Substitutions in a minibinder against Culp7

The target is the probable carboxylesterase Culp7 from Mycobacterium tuberculosis.

Target sequence: MAPGSHLVLAASEDCSSTHCVSQVGAKSLGVYAVNYPASNDFASSDFPKTVIDGIRDAGSHIQSMAMSCPQTRQVLGGYSQGAAVAGYVTSAVVPPAVPVQAVPAPMAPEVANHVAAVTLFGAPSAQFLGQYGAPPIAIGPLYQPKTLQLCADGDSICGDGNSPVAHGLYAVNGMVGQGANFAASRL

Starting binder sequence: MSASKRIMLEFLRELARRVRRVLRENPEIKHVVIILVPSEGDAPTRAEIEAADGQKGEKPGDNFFRWFIN

In silico complex, binder last:
């Protein structure tokens, strides 16, 4: 084993199979916050680039975890643009009308075995996305039975409502708890 | 605090409590990772994640936090 590979592996993959084996009997809870330059300006020409960056970061983490820590059960949760990222990253197809080389290929089917649940809050509707020329979210068939999509009553982003305020209410309307129950039930 | 951050941290608080119970009660389940995709680019800070979970954890990197369950 090369000296530099030990350090890089330990620093970037704390849940690697090598690390997990060295802690026999250990259990863990991890939290990963997807790092991408999200934008609340939907009219910005940067929206597709920020979403692509989010897909790349989330997809890289999910695949690396599945490969290095195959016993780890992953739960994916997203809100608003982040819900769109989560939906696109779990698609079986590359979003149409986006340069193919700019977007990561769909994750291999077996990666889905390592994702126990996907919970989406306020994911933009196809109608909303179409206003900005963004493709509809096509959740892949391996993720559909383990995906819960929650849309607050009146939310104008994910639903037919006219209330921008409703899009902000998930922390207080019971839906984050509903999502947590769902995800935990799928572990 | 943005709505995105508030929603993701409350989801984390609710889910982490349930995950810790699942890990304690199920011998075959060893490791769980919660992946949060916020909006508006406001990723939760280390302090905010620890406060939502109620415990201090190991920090292998800026965006990844891990707690070993005894």
């Amino acid at each position: 084993m090369a000296p530099g590979s030990h350090l890089v592996l330990a620093a970037s993959e704390d849940c690697s199979s090598t690390h997990c084996v060295s802690q026999v009997g250990a259990k863990s809870l991890g939290v990963y916050a997807v790092n991408y330059p999200a934008s609340n300006d939907f009219a910005s020409s940067d929206f597709p680039k920020t979403v692509i960056d989010g897909i790349r970061d989330a997809g890289s983490h999910i695949q690396s975890m599945a490969m290095s820590c195959p016993q780890t059960r992953q739960v994916l949760g997203g809100y608003s643009q982040g819900a769109a990222v989560a939906g696109y990253v779990t698609s079986a197809v590359v979003p149409p009308a986006v340069p193919v080389q700019a977007v990561p290929a769909p994750m291999a089917p077996e990666v889905a075995n390592h994702v126990a649940a996907v919970t989406l809050f306020g994911a933009p509707s196809a109608q909303f996305l179409g206003q900005y020329g963004a493709p509809p979210i096509a959740i892949g068939p391996l993720y559909q039975p383990k995906t819960l999509q929650l849309c607050a009553d009146g939310d104008s982003i994910c639903g037919d409502g006219n209330s921008p305020v409703a899009h902000g209410l998930y922390a207080v309307n019971g839906m984050v708890g509903q999502g947590a129950n769902f995800a935990a039930s799928r572990l | 605090m943005s709505a995105s951050k508030r929603i993701m941290l409350e989801f984390l608080r609710e889910l982490a409590r349930r995950v810790r119970r699942v890990l304690r009660e199920n011998p075959e389940i060893k490791h769980v990772v919660i992946i949060l995709v916020p909006s508006e680019g406001d990723a939760p800070t280390r302090a905010e994640i620890e406060a939502a979970d109620g415990q201090k954890g190991e920090k292998p990197g800026d965006n990844f936090f891990r707690w070993f369950i005894n």

All structures and outcomes here are computed predictions, untested by experiment.

Q: With the starting binder as the reference, what do the substitutions E14→I, G41→I and F68→M do to affinity?

A: They leave predicted affinity about unchanged. In the binder's first helix, I14 reaches beyond target G177 to V176 and A180, while loop residue I41 settles against target P37 and A38. In the third strand, M68 loses target A26. The added hydrophobic contact brings no net gain.

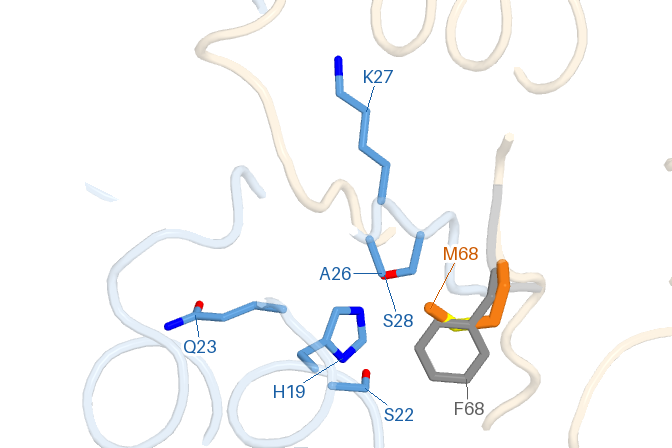
F68→M near target A26, K27 and S28, with the old side chain gray, the new one orange and the target blue. Throughout, dashed lines are the polar contacts of just the one model drawn; only those that persist from model to model count as bonds in the text.

Q: What is the binding consequence of F11→M, R20→V and W67→Y?

A: Predicted binding is essentially unaltered. On the first helix, M11 keeps target F121 and V176 but trades T119, G179 and A180 for G77 and G78, so a flexible hydrophobic chain may stand in for the ring. The smaller V20 only grazes target L29, and Y67 loses target V31.

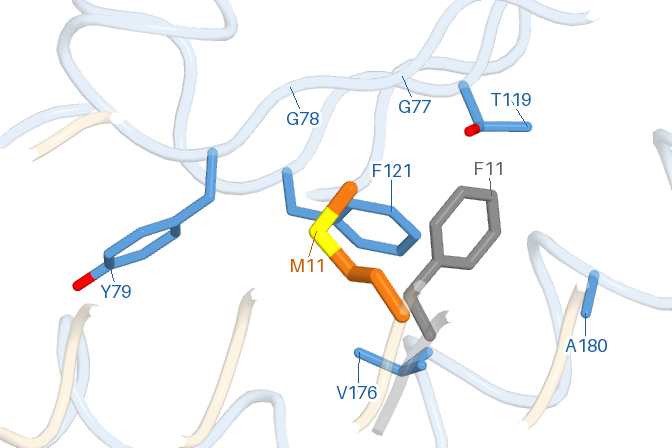
F11→M among target G77, G78, F121 and V176.

Q: Does the candidate with P27→Y, N63→Y and F65→W outperform the reference?

A: No, its predicted binding is on par. Loop residue Y63 adds a hydrogen bond to target N35. W65 keeps its backbone bond to target V31, and Y27, like the proline, hardly meets target K27, so these two rings find little to do.

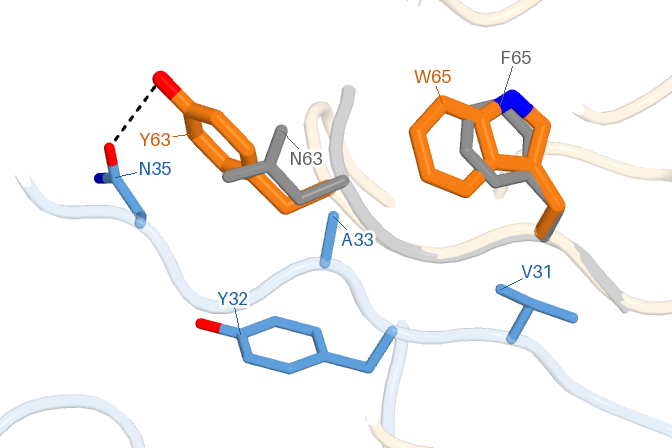
N63→Y and F65→W beside target V31, Y32, A33 and N35.

Q: If V22→M, V37→K and F68→E were the only differences from the reference, would binding remain the same?

A: Yes, it is expected to stay much the same. In the first strand, K37 retains valine's contacts with target V34, Y36, G82 and V85, perhaps through its hydrocarbon stem, and hydrogen-bonds to Y36. M22 additionally reaches target A184, and E68 exchanges contact with target S28 for a hydrogen bond to S22.

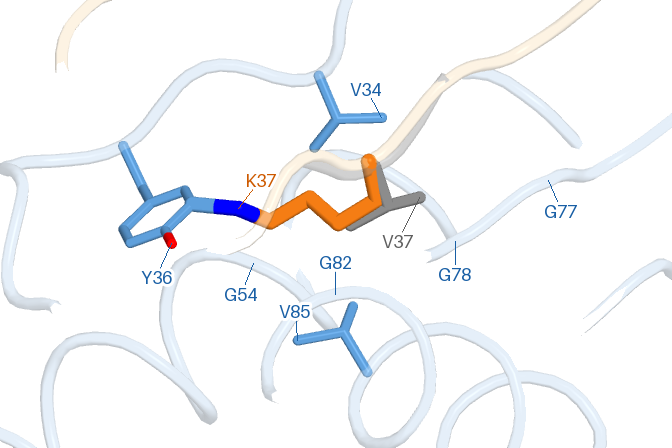
V37→K among target V34, Y36, G82 and V85.

Q: Verdict on S39→G, E40→P and P60→L?

A: Predicted to be beneficial, and this candidate becomes the reference. In the loop after the first strand, binder S39 rested against target Y79, whereas G39 makes a backbone hydrogen bond with it, possibly thanks to glycine's flexibility. P40 touches target S39 as well as N40. In the second strand, L60 leaves target D14 and just brushes H19. No substitution can be credited alone.

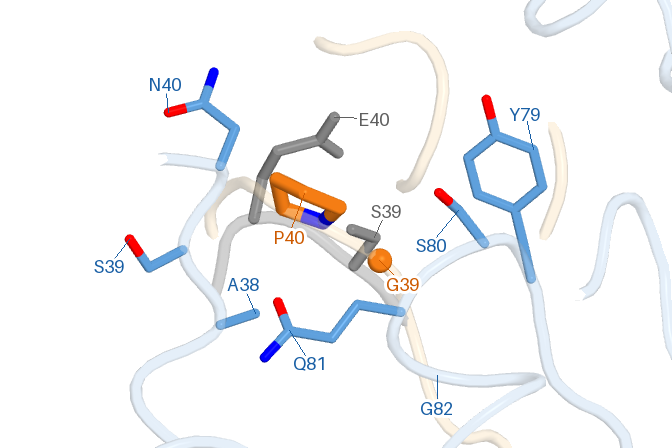
Binder S39→G and E40→P near target S39, N40 and Y79.

Q: What does L23→M do to affinity?

A: It leaves modelled affinity about the same. This first-helix position bonds to target K27 through its backbone, which either residue can supply.

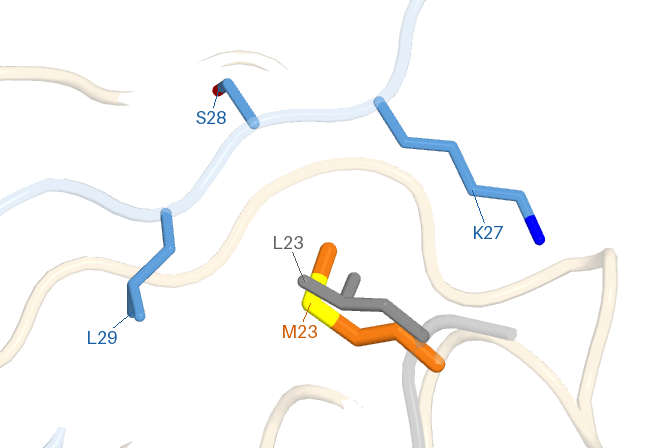
L23→M beside target K27, S28 and L29.

Q: How would you summarise the effect of V32→I, R66→Q and W67→N?

A: Computed binding is largely unaltered. I32 repeats valine's contacts, and Q66 adds hydrogen bonds to target S28 and the C20 backbone. N67 gives up tryptophan's packing against target L29 and V31 but keeps the backbone bond to L29. Gains and losses may cancel while the strands stay paired.

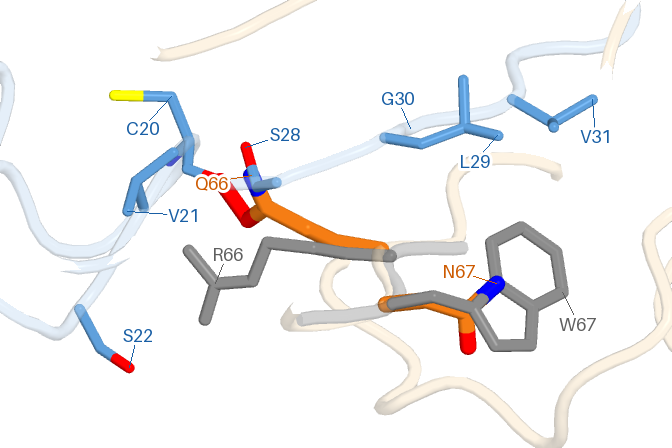
R66→Q and W67→N near target C20, S28, L29 and V31.

Q: Is it correct that I7→D, R18→Y and L36→Y together outperform the reference?

A: No, the candidate is predicted to underperform. On the first helix, D7 loses target Y79 while bonding to the backbone of Y170 and A171, and Y18 loses arginine's hydrogen bond to target N181. The binder's Y36 adds contacts with target V31, Y32 and A33. Burying a charge, losing that bond or crowding the strand could each be responsible.

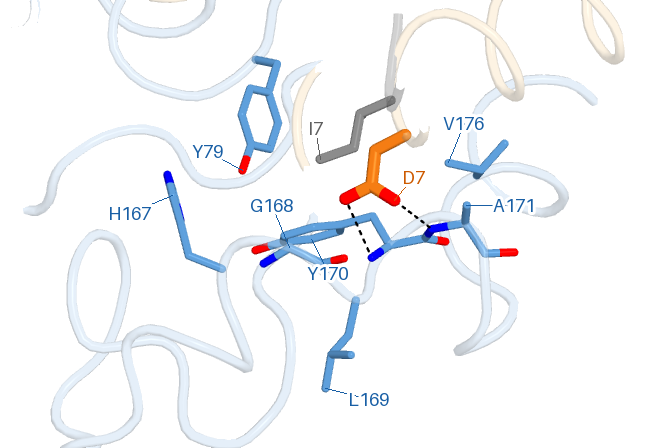
I7→D among target Y79, G168, Y170 and A171.

Q: If I69→M were the only difference, would binding remain the same?

A: Yes, roughly so in the prediction. Near the binder's end, M69 loses target S28 but retains both packing and a backbone bond with K27, which appears to suffice.

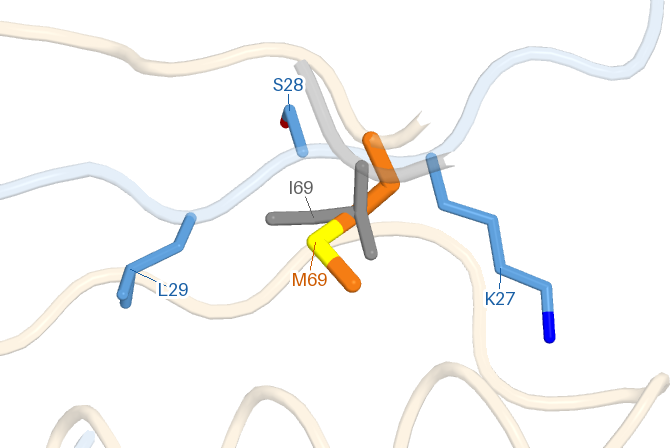
I69→M beside target K27, S28 and L29.

Q: Verdict on V33→R, N63→R and F64→H?

A: Neutral, as modelled. R33 preserves the first strand's backbone bonds to target R73 and V75 and adds a hydrogen bond to H61, while R63 bonds to target N35. H64 gives up target V31, H61 and M65 and bonds to the S17 backbone. The new polar contacts may offset the lost packing.

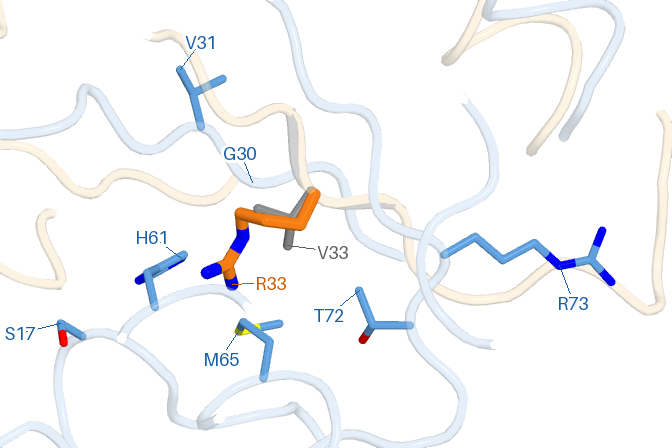
V33→R among target G30, V31, H61 and M65.

Q: What do S4→V, P38→H and L60→Y do to affinity?

A: They probably lower predicted affinity. V4 still meets target Y79, Y60 lies against target T18 and H19, and H38 adds packing with target A33, V34 and Y36. However, binder V37 and G39 both lose their backbone bonds to target Y79. Proline may hold this loop in shape, though its effect is not isolated.

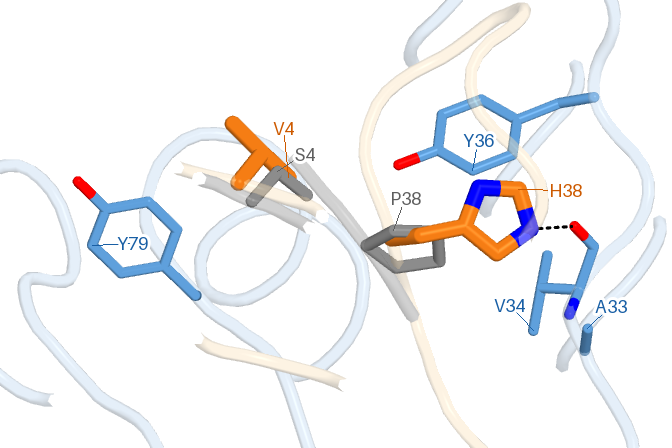
P38→H and S4→V near target A33, V34, Y36 and Y79.

Q: What is the binding consequence of I35→L?

A: Predicted binding is practically unaltered. Leucine preserves this strand position's backbone bonds to target V75 and G77 and its contacts with Y32, H61, Q74 and L76, adding I62. Either isomer seems to fit.

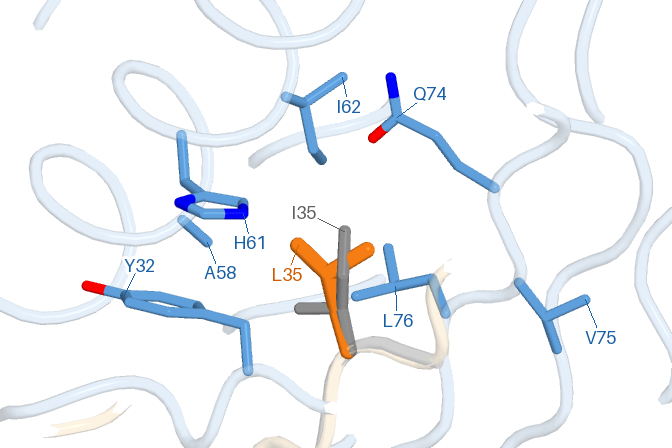
I35→L among target Y32, H61, I62 and L76.

Q: Does the candidate with I7→T, D62→P and F65→Y outperform the reference?

A: Yes, it is predicted to, and it becomes the reference. T7 keeps target Y79 and swaps G168 and Y170 for F121, while binder A3 gains target Y79 and binder M8 gains target F121. Small, uncharged threonine may seat the helix better than isoleucine or aspartate does. Yet P62, newly grazing target Y32, could help by stiffening its loop, and Y65 could contribute despite keeping the same backbone bond to target V31.

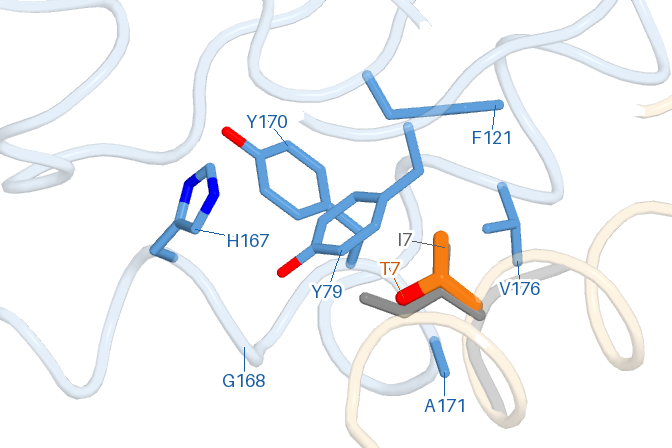
I7→T among target Y79, F121, G168 and Y170.

Q: If W67→F were the only difference, would binding remain the same?

A: No, predicted binding increases slightly, making this the new reference. In the third strand, F67 keeps its packing with target V31 and its backbone bond to L29, but no longer leans on L29. The smaller ring may fit more easily, though the contacts do not clearly explain the gain.

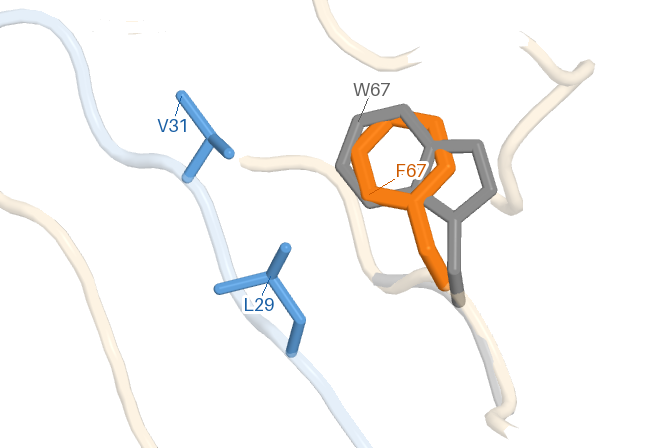
W67→F beside target L29 and V31.

Q: Verdict on A3→V, K30→G and P40→E?

A: Predicted to be neutral. V3 adds target G168, and G30 retains the backbone bond to target S28. Restoring E40 trades contact with target S39 for a hydrogen bond to N40, which suggests that proline is not essential here.

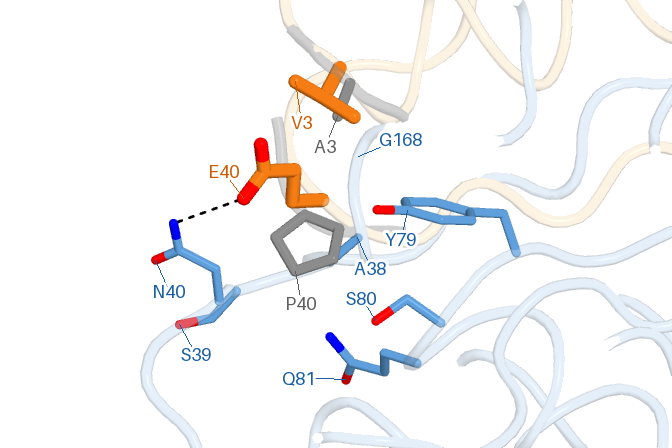
P40→E and A3→V near target S39, N40, Y79 and G168.

Q: What does H31→N do to affinity?

A: Expected affinity hardly moves. In the first strand, N31 maintains histidine's bonds to target S28 and R73 and adds contacts with C20 and V21. Contacts lost elsewhere may balance these.

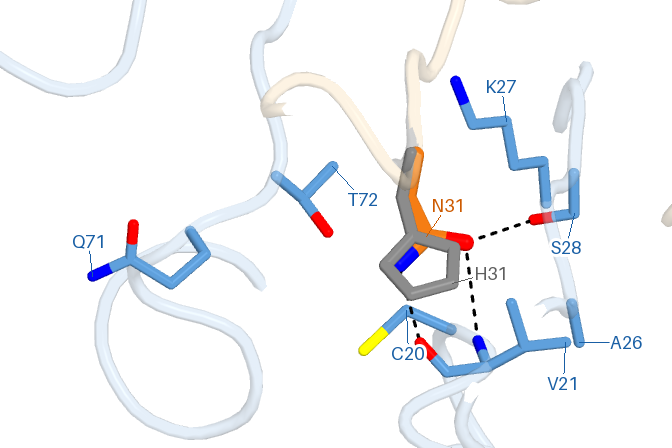
H31→N among target C20, V21, S28 and T72.

Q: How would you summarise the effect of L23→D, P38→W and L60→H?

A: Predicted binding is reduced. D23 forms a salt bridge with target K27, and W38 spreads over target A33, Y36 and A38, but H60 loses target H19. Binder M8 and F11 also lose target F121 and V176, respectively. A ring at binder position 38 again accompanies a setback, though position 60 changes both times too.

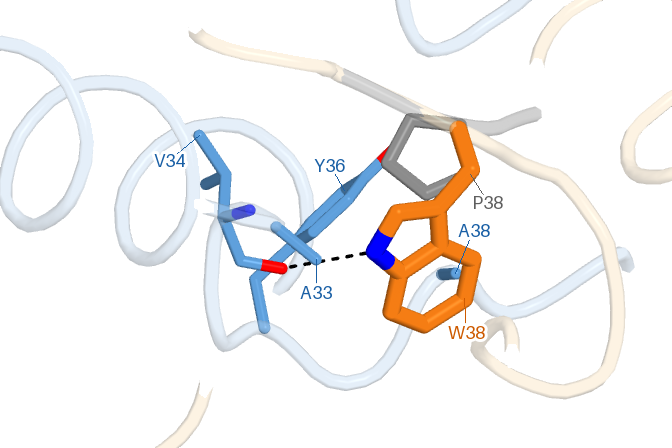
P38→W beside target A33, V34, Y36 and A38.

The best design overall carries I7→T, S39→G, E40→P, P60→L, D62→P, F65→Y and W67→F. It is predicted to be far better than the start, and its interface is modelled with confidence.

Final sequence: MSASKRTMLEFLRELARRVRRVLRENPEIKHVVIILVPGPGDAPTRAEIEAADGQKGEKLGPNFYRFFIN

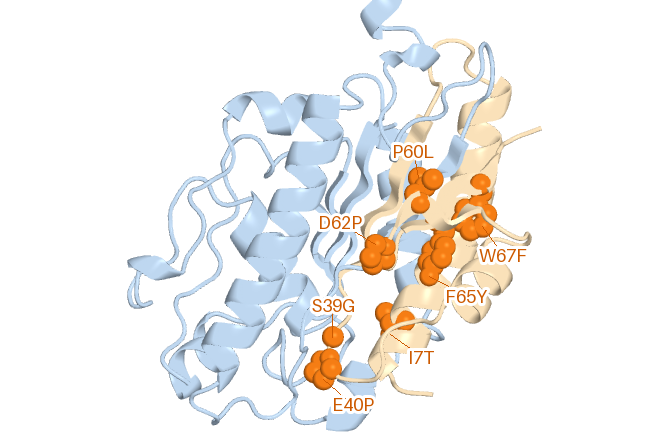
The final complex, with the target pale blue, the binder pale orange and side chains that differ from the start as orange spheres.

The predictions favor a binder whose strand at positions 31–37 pairs with target S28–V34 on one side and R73–Y79 on the other, with further backbone bonds from binder positions 63, 65, 67 and 69. Many side-chain changes are tolerated while this pairing holds, including leucine at 35 and long charged residues at 33 and 37. The first helix supplies hydrophobic M8, F11 and L15 to the target surface around Y79, F121 and A180, with binder R18 bonding to target N181.

Within the binder, phenylalanine at 67 has a small, isolated advantage over tryptophan. Threonine at 7, glycine at 39, leucine at 60 and proline at 62 are favored only as parts of combinations. With the same caution, the predictions favor keeping P38 and avoiding aspartate at 7 or 23, tyrosine at 18 or 36, and aromatic residues at 38 and 60. Extra contacts alone are a poor guide to predicted binding.